Supplementary Note: Sequential side-chain swaps in a 68-residue minibinder against a phage gateway protein

The site posed a mixed chemical problem. One target helix offered a narrow nonpolar strip (I8, A12, I15, A16, A19) flanked by charged and polar residues (R4, E5, R11, Q13, R20). Beside it, a second helical segment contributed L105, F106, E109, G110, A113 and G114. A binder had to cover small nonpolar side chains while answering charges of both signs. The target was a phage gateway protein from the Azotobacter group, and the binder was a minibinder with an N-terminal loop and two helices. All structures were modelled, and whether a swap helped or hurt binding was likewise a computed prediction that no experiment has tested.

Target sequence: MTARELAILLRAQLIAGLARYGDTSTTVAQAYQQGQQGRMDAGLYFFTVTAHRHGWQARRHVYDPDADETVTEESQVIETTFQIFGLGPQAEDITHTAAMVCNSLFFVEGMRAGGAGVQRVGDVRNPIIQNDRGQFEGNPSFDLIVTTRQTRVDRRQAVERVEIRMGRV

Starting binder sequence: QDDYEEWSEEELEFLQKLMKKAMAAMAAANAAGDEGEDGDDDEDEDREPAYDNMRYFMEAIERHLRKR

A model of the two together, with the target as the first chain:
């Protein structure tokens, strides 16, 4: 699963989850995309904070007797942290609802069906900041940590004839 | 006003592929387990959240294609 596919999946699952909670009017978008300029409208936004590989690797070796080749499947777990935040007059309510969505079985199972595990839903934070006009504004957000798996397949001429057959997923 | 989804054609194609794959995997698992649940049952306690999720997206994709 690519970073773009994960972003599409996340956006789609947030929209569906909000709709299940009765909210079909909140805009959900990825923030800070290429070509995005100007002021962001009211809505729910997300962006990637970090994406890093865990130190875990899974390797599977399968011998293909027809090709006389060893097929090595290598997979690695990637942990991606998103920040999810609300903007506009309803930002706090929207953000809290989104956090409830991310904890729901509907969302978790939808992400899982798309190939992403929901590892952690952080607590909602709402630091109060002062804008350039001296007004106080809320800044509600939470972190969402998801896991995905990347798999690489390598085919080598069999110098070591190893018959290991493992399931693929 | 309603199910407002501003998905691009590319995004819908990705979602459709993912949902088809997920439904096929569930169908294979159910066939192995023989867990029959009739579609006329509206009891929430027997519903699987994954099926509800996939149904939402299949219906959303169908609505989008119908507008085109």
């Amino acid at each position: 699963m690519t970073a773009r596919e994960l972003a599409i999946l996340l956006r789609a699952q947030l929209i569906a989850g909000l709709a299940r909670y009765g909210d079909t009017s909140t805009t959900v978008a990825q923030a800070y995309q290429q070509g995005q300029q100007g002021r962001m409208d009211a809505g729910l936004y997300f962006f990637t904070v970090t994406a890093h590989r865990h130190g875990w690797q899974a390797r599977r070796h399968v011998y293909d007797p027809d090709a006389d080749e060893t097929v090595t499947e290598e997979s690695q777990v990637i942990e991606t942290t998103f920040q999810i935040f609300g903007l506009g007059p309803q930002a706090e309510d929207i953000t809290h609802t989104a956090a409830m969505v991310c904890n729901s079985l509907f969302f978790v199972e939808g992400m899982r069906a798309g190939g992403a595990g929901v590892q952690r839903v952080g607590d909602v934070r709402n630091p109060i900041i002062q804008n350039d006009r001296g007004q106080f504004e809320g800044n509600p957000s939470f972190d969402l940590i998801v896991t995905t798996r990347q798999t690489r397949v390598d085919r080598r001429q069999a110098v070591e004839r190893v018959e290991i057959r493992m399931g693929r997923v | 006003q309603d199910d407002y989804e501003e998905w691009s054609e590319e995004e819908l194609e990705f979602l459709q592929k993912l949902m088809k794959k997920a439904m096929a995997a569930m169908a294979a698992a159910n066939a192995a387990g023989d867990e029959g649940e009739d579609g006329d049952d509206d009891e929430d306690e027997d519903r699987e959240p994954a099926y509800d999720n996939m149904r939402y997206f299949m219906e959303a994709i169908e609505r989008h294609l119908r507008k085109r």

In the paragraphs below, each variant is compared with the baseline, meaning the best design up to that point. The starting binder was the first baseline.

1. The first variant carried W7R and L18W. In the baseline, loop residue W7 covered target A12 and I15, while L18 on helix 1 made only marginal contact with target G114. The variant was predicted to be a weaker binder, and the baseline was kept. Its modelled pose was too uncertain to assign new contacts. A plausible reason is that R7 put a charge where an aromatic ring had covered nonpolar residues, but the share due to L18W is unknown.

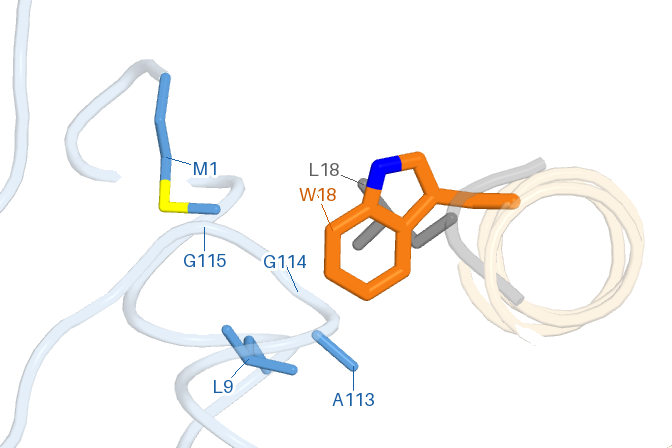
Close-up of L18W laid onto the earlier design's pose, with the old side chain gray, the new one orange and target residues M1, L9, A113, G114 and G115 blue. Throughout, dashed lines are the polar contacts of just the one model drawn; the description keeps to bonds found in a majority of the models.

2. This variant combined L15I and L18N, both on helix 1. L15 sat against target I8 and A12, and L18 lightly touched target G114. The pair was expected to hurt binding, so the baseline stayed in place. No reliable pose was available to show what I15 or N18 did. Replacing nonpolar L18 with polar N may have contributed, although the two swaps were not separated.

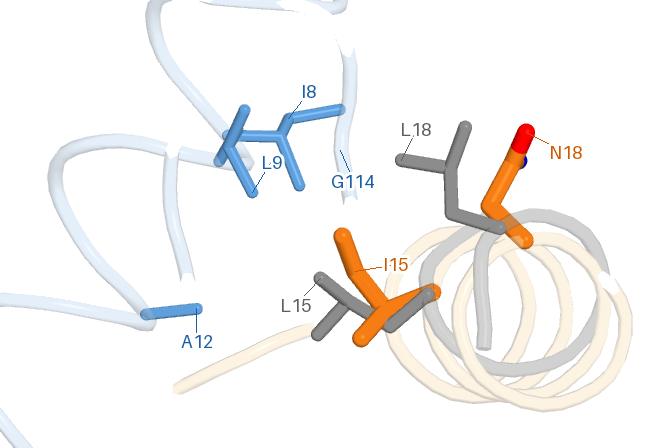
Close-up of L15I and L18N laid onto the earlier design's pose, near target I8, L9, A12 and G114.

3. Two loop swaps, E6D and W7F, were made together. E6 had hydrogen-bonded to target R11 through its backbone, and W7 had covered target A12 and I15. The variant was expected to be a stronger binder and became the new baseline. D6 formed a salt bridge with target R11, and F7 covered R11, A12 and I15. Binder Y4 also gained contact with A12 and I15, plus a hydrogen bond to the A12 backbone. Salt bridges from binder E10 to R4 and E11 to R11 were lost, as was Y56's contact with A19. The smaller ring of F7 probably kept the aromatic cover while fitting more easily, but the gain belongs to the pair.

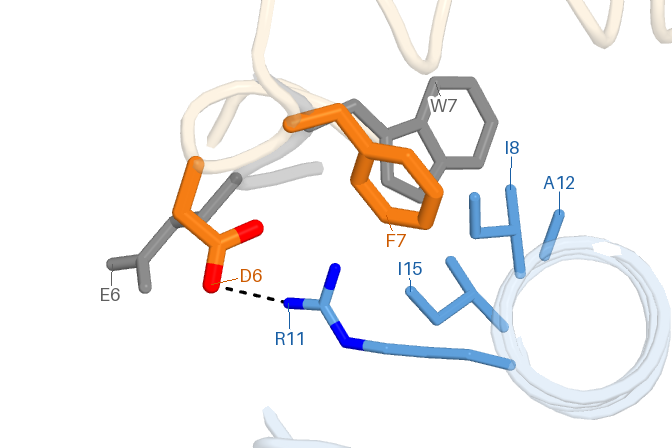
Close-up of W7F and E6D, with target I8, R11, A12 and I15.

4. Next came Y4F in the loop and F57Y on helix 2. The Y4 side chain hydrogen-bonded to the backbone of target A12 and lay against A12 and I15; F57 covered A12, Q13 and A16. The modelled interaction got weaker, and the variant was set aside. F4 kept only A12, whereas Y57 kept its predecessor's contacts and added hydrogen bonding to the backbone of A12 and Q13. Binder D52 lost its contact with F106. Since F has no hydroxyl, the lost Y4 hydrogen bond is a likely contributor.

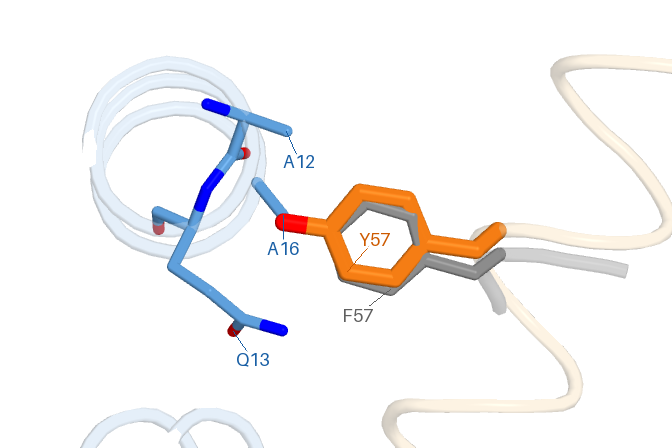
Close-up of F57Y, with target A12, Q13 and A16.

5. A single swap, D52E, was made on helix 2, where D52 formed a salt bridge with target R20 and touched F106. It was predicted to stabilize the complex, and E52 was carried forward. E52 made the same two contacts, so the contacts alone do not explain the gain. The longer acidic side chain may simply have suited R20 better.

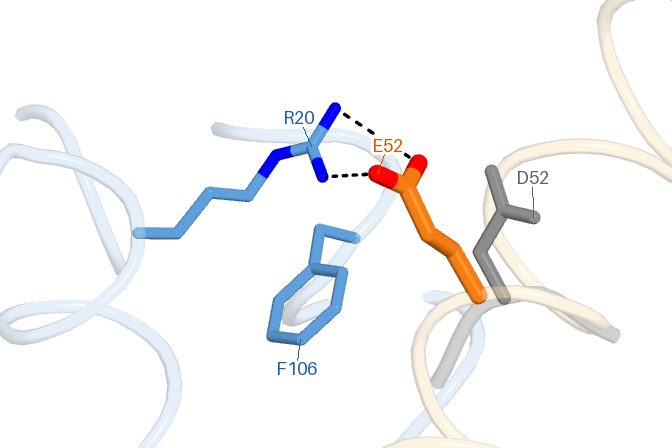
Close-up of D52E, with target R20 and F106.

6. This variant joined Y4F, D6S and A22I. Y4 hydrogen-bonded to the A12 backbone and covered A12 and I15, D6 formed a salt bridge with R11, and A22 on helix 1 rested against A113. A large predicted loss followed, and the baseline did not change. F4 made only slight contact with A12, S6 replaced the salt bridge with a hydrogen bond to R11, and I22 reached both A113 and G114. Loss of the Y4 hydroxyl and the D6 charge could both have mattered; the added contacts of I22 did not compensate.

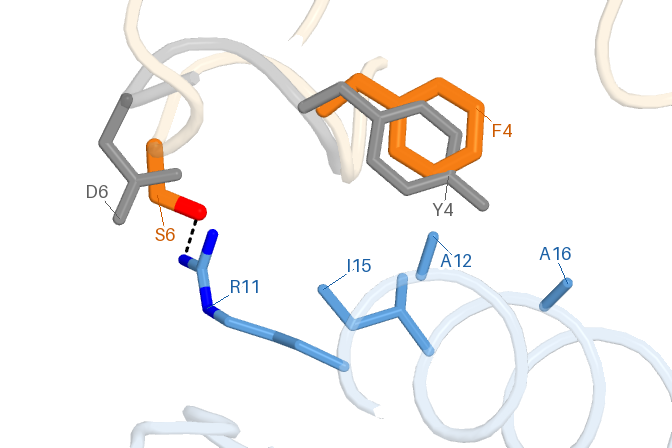
Close-up of Y4F and D6S, with target R11, A12, I15 and A16.

7. Q1S and D46K changed two residues that had no steady contact with the target, one in the loop and one at the start of helix 2. Together they were expected to help, and both entered the baseline. S1 grazed target T24, while K46 lay against target E109. Replacing an acidic residue with a basic one near E109 is a reasonable source of the gain, though Q1S was not tested apart from it.

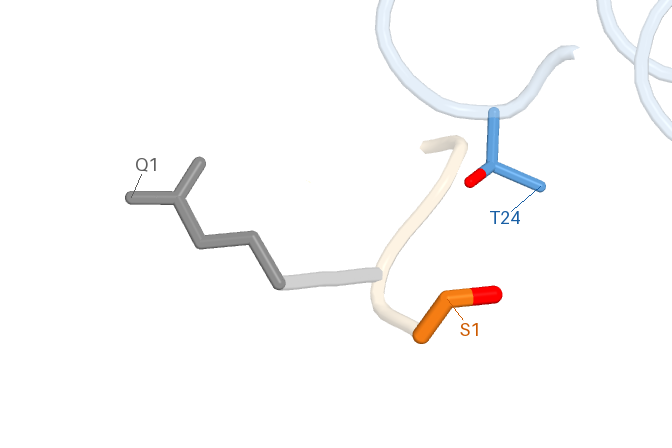
Close-up of Q1S near target T24, with the old binder laid onto the new pose.

8. The swaps here were D6W and N53V. D6 held its salt bridge with target R11. N53, on helix 2, hydrogen-bonded to Q13 and to the backbone of F106, and also touched F106 and G110. The variant was predicted to be a much weaker binder and was not adopted. Its pose was too uncertain to read contacts from. V cannot replace the side-chain hydrogen bonds of N, and W cannot replace the charge of D, so either swap may have been costly.

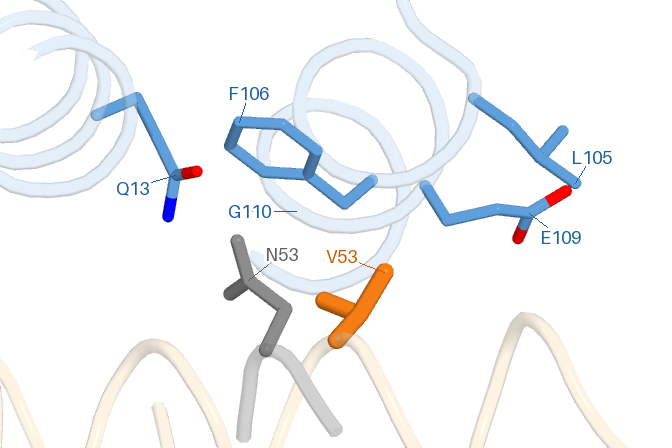
Close-up of N53V, with target Q13, L105, F106, E109 and G110.

9. D3Y, L15M and Y56F were combined. D3 lay near target I15, L15 covered I8, L9 and A12, and Y56 sat against A16. The combination was predicted to destabilize the complex, leaving the baseline as it was. Yet Y3 reached I15, A19 and T24, M15 kept all of L15's contacts, and F56 touched A16, A19 and F106. The contacts therefore do not account for the loss, nor do they show which swap caused it.

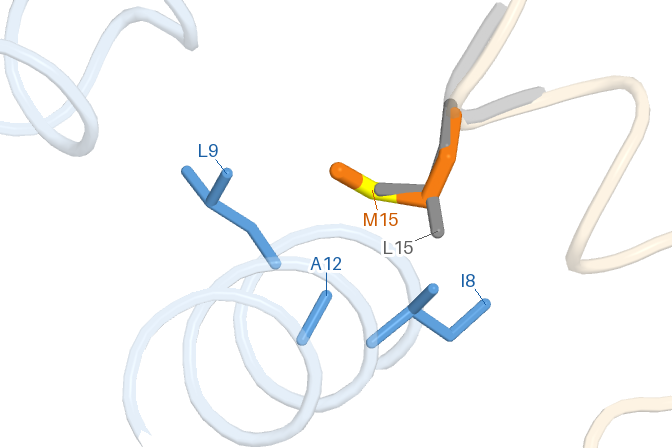
Close-up of L15M, with target I8, L9 and A12.

10. On helix 2, A50L was paired with E52D. A50 only brushed target E109, and E52 held R20 and touched F106. This variant was expected to be a weaker binder, so E52 and A50 remained. L50 sat more fully against E109, and D52 kept both R20 and F106. Y56 gained A19, but L15 lost L9 and M54 lost A113. The result agrees with the earlier preference for E over D at position 52, although A50L may share the blame.

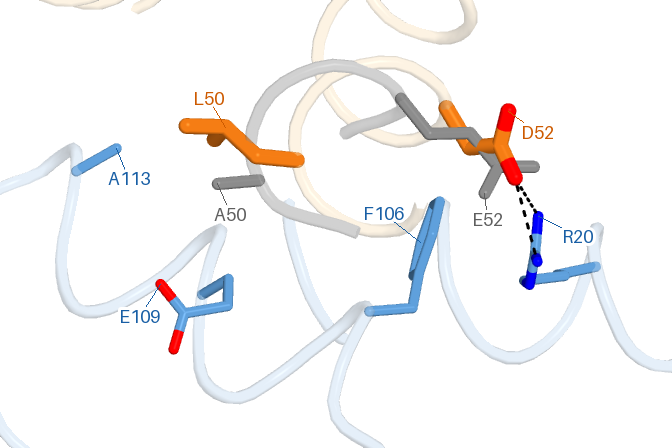
Close-up of E52D and A50L, with target R20, F106, E109 and A113.

11. L18M and Y56M placed methionine on both helices. L18 contacted target L9 and G114, and Y56 contacted A16. The modelled interaction became much weaker, and neither swap was retained. No dependable pose showed where the new side chains went. Loss of the aromatic ring at position 56 is one possible cause, but L18M could be another.

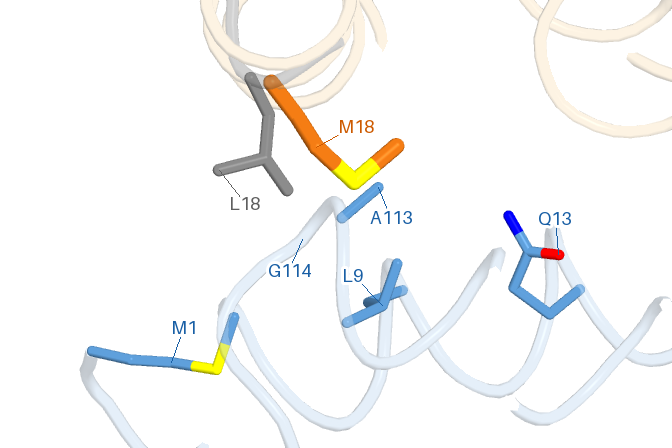
Close-up of L18M, with target M1, L9, Q13, A113 and G114.

12. S1A, F14Y and E52Q were introduced together. S1 grazed T24, F14 on helix 1 covered target E5 and I8, and E52 paired with R20 while touching F106. A large predicted loss resulted, and the baseline stood. A1 had no steady contact, Y14 covered E5, I8 and L9, and Q52 kept only F106. Binder Y4 also lost its hydrogen bond and contact with A12, and L15 lost L9. Neutral Q cannot form a salt bridge with R20, which probably contributed.

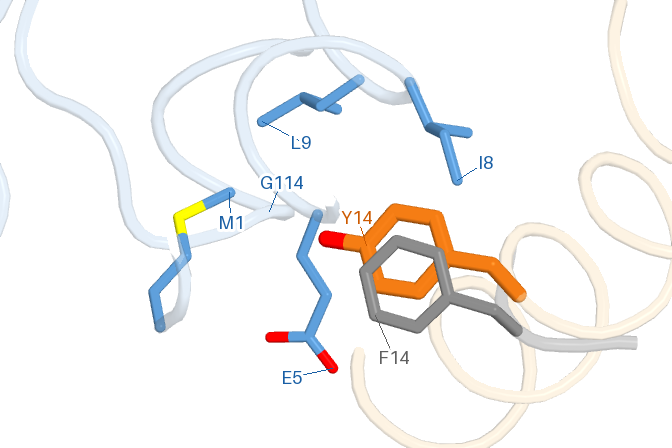
Close-up of F14Y, with target M1, E5, I8, L9 and G114.

13. F57I was tested alone. F57 had covered target A12, Q13 and A16 from helix 2. The swap brought a predicted gain and joined the baseline. I57 touched only A16. Elsewhere, A50 gained E109 and Y56 gained A19, while L15 lost L9 and K46 lost E109. The contact changes do not clearly explain the benefit; a smaller nonpolar side chain may fit better beside the alanines.

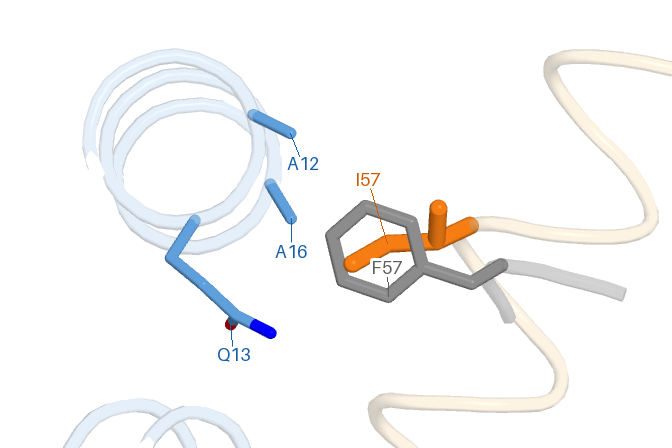
Close-up of F57I, with target A12, Q13 and A16.

14. D6G, E48S and K67R formed the next variant. By this stage D6 made only faint contact with target R11, and E48 and K67 had no steady contact. Predicted binding was essentially unchanged, and the baseline was retained. G6 hydrogen-bonded to R11 through its backbone; S48 and R67 stayed clear of the target. With so little contact at stake, a neutral result is unsurprising.

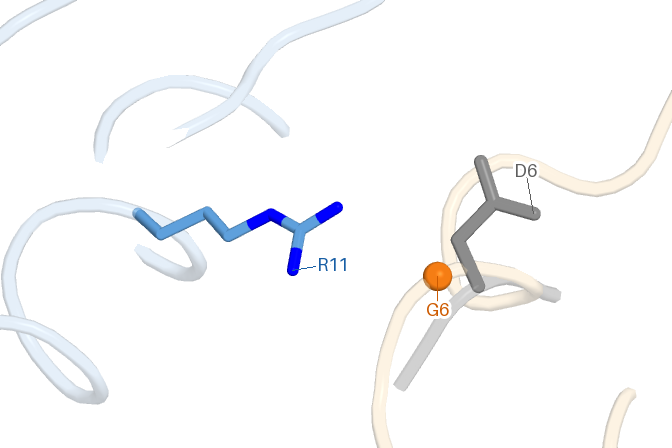
Close-up of D6G, with target R11.

15. R68Q altered the C-terminal residue, which had no steady target contact. No meaningful change in binding was predicted, and R68 was kept. Q68 also made no steady contact, consistent with a position outside the interface.

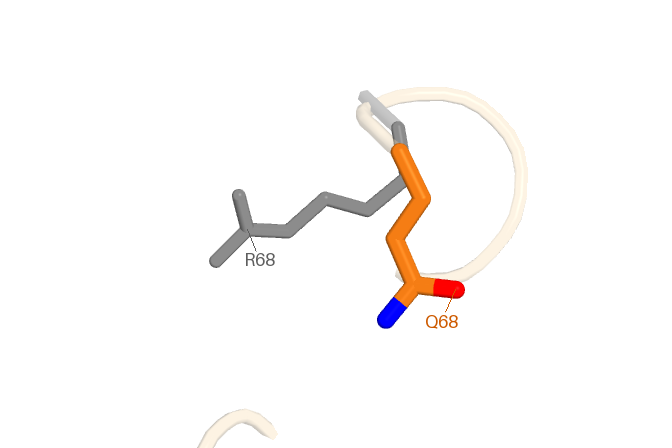
Close-up of R68Q, where no target residue is close enough to be drawn.

16. F14I, M54V and H64E were combined. F14 covered target E5 and I8, M54 sat against A113, and H64 had no steady contact. The variant was expected to be a stronger binder and replaced the baseline. I14 kept E5 and I8, V54 barely reached A113, and E64 remained without contact. Binder E10 regained its salt bridge with R4, and L18 exchanged G114 for M1, while Y56 lost A19. The restored pairing of opposite charges may have helped, but the three swaps cannot be ranked.

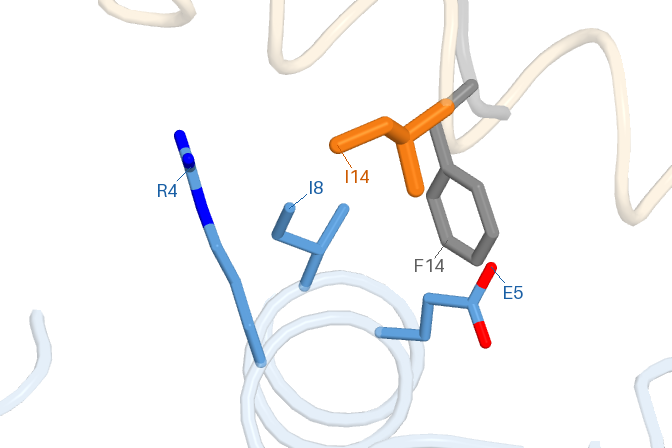
Close-up of F14I, with target R4, E5 and I8.

17. L15E, K17R and E52R changed three contact residues. L15 covered target A12, K17 formed a salt bridge with target E5, and E52 formed one with R20. The variant was predicted to be a much weaker binder and was rejected. No trustworthy pose was obtained. E15 would put a charge against a nonpolar patch, and R52 would face R20 with like charge; either could explain the loss.

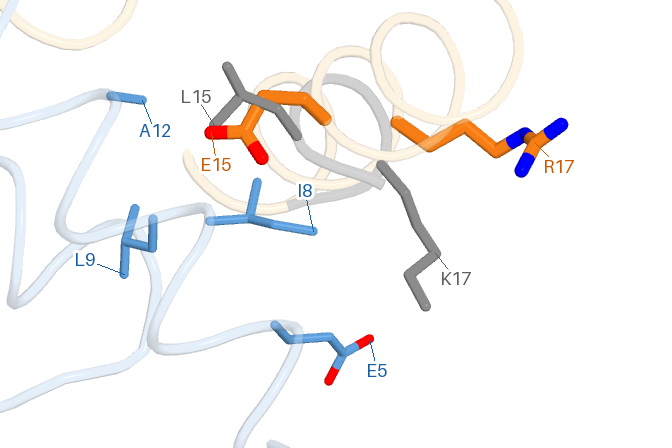
Close-up of L15E and K17R laid onto the earlier design's pose, with target E5, I8, L9 and A12.

The best design overall was therefore the one reached with F14I, M54V and H64E, built on the earlier retained swaps. It was predicted to be a far stronger binder than the starting design.

Final binder sequence: SDDYEDFSEEELEILQKLMKKAMAAMAAANAAGDEGEDGDDDEDEKREPAYENVRYIMEAIERELRKR

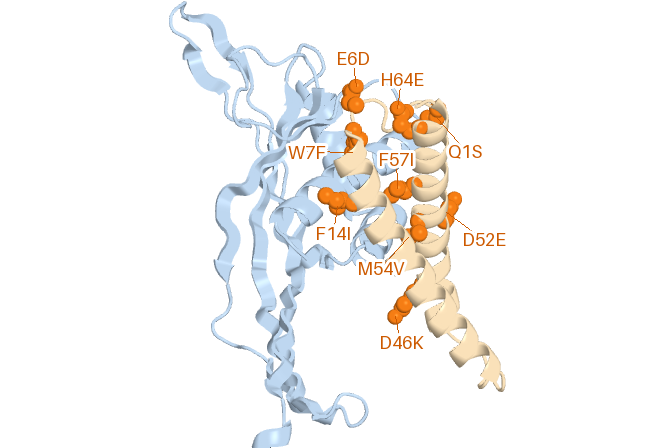
The whole final complex, with the target pale blue, the binder pale orange and the side chains that differ from the start shown as orange spheres.

What this target wants from a binder, as far as the predictions go, is nonpolar cover along the A12 strip with matched charges at its edges. In the loop, they favor F7 against R11, A12 and I15, and Y4 with its hydroxyl; both variants with Y4F lost, though always alongside other swaps. Position 6 looked tolerant once its contact with R11 had faded, since G was neutral there.

On helix 1, the predictions favor leucine at positions 15 and 18, where every replacement tried was in a losing variant, and I14 against E5 and I8. E10 and K17 supplied charges opposite to R4 and E5. On helix 2, E52 was the clearest charged position: E beat D when tested alone, and variants carrying D, Q or R there all lost. N53 offered hydrogen bonds that V could not, and compact I57 was favored over F. Y56 is best left alone, as both F and M appeared in losing variants.

The predictions advise against placing a positive charge opposite R20, a charge against the A12 strip, or a nonpolar residue where N53 hydrogen-bonds. They also caution that added contact is no guarantee of benefit: several variants gained contacts and still lost.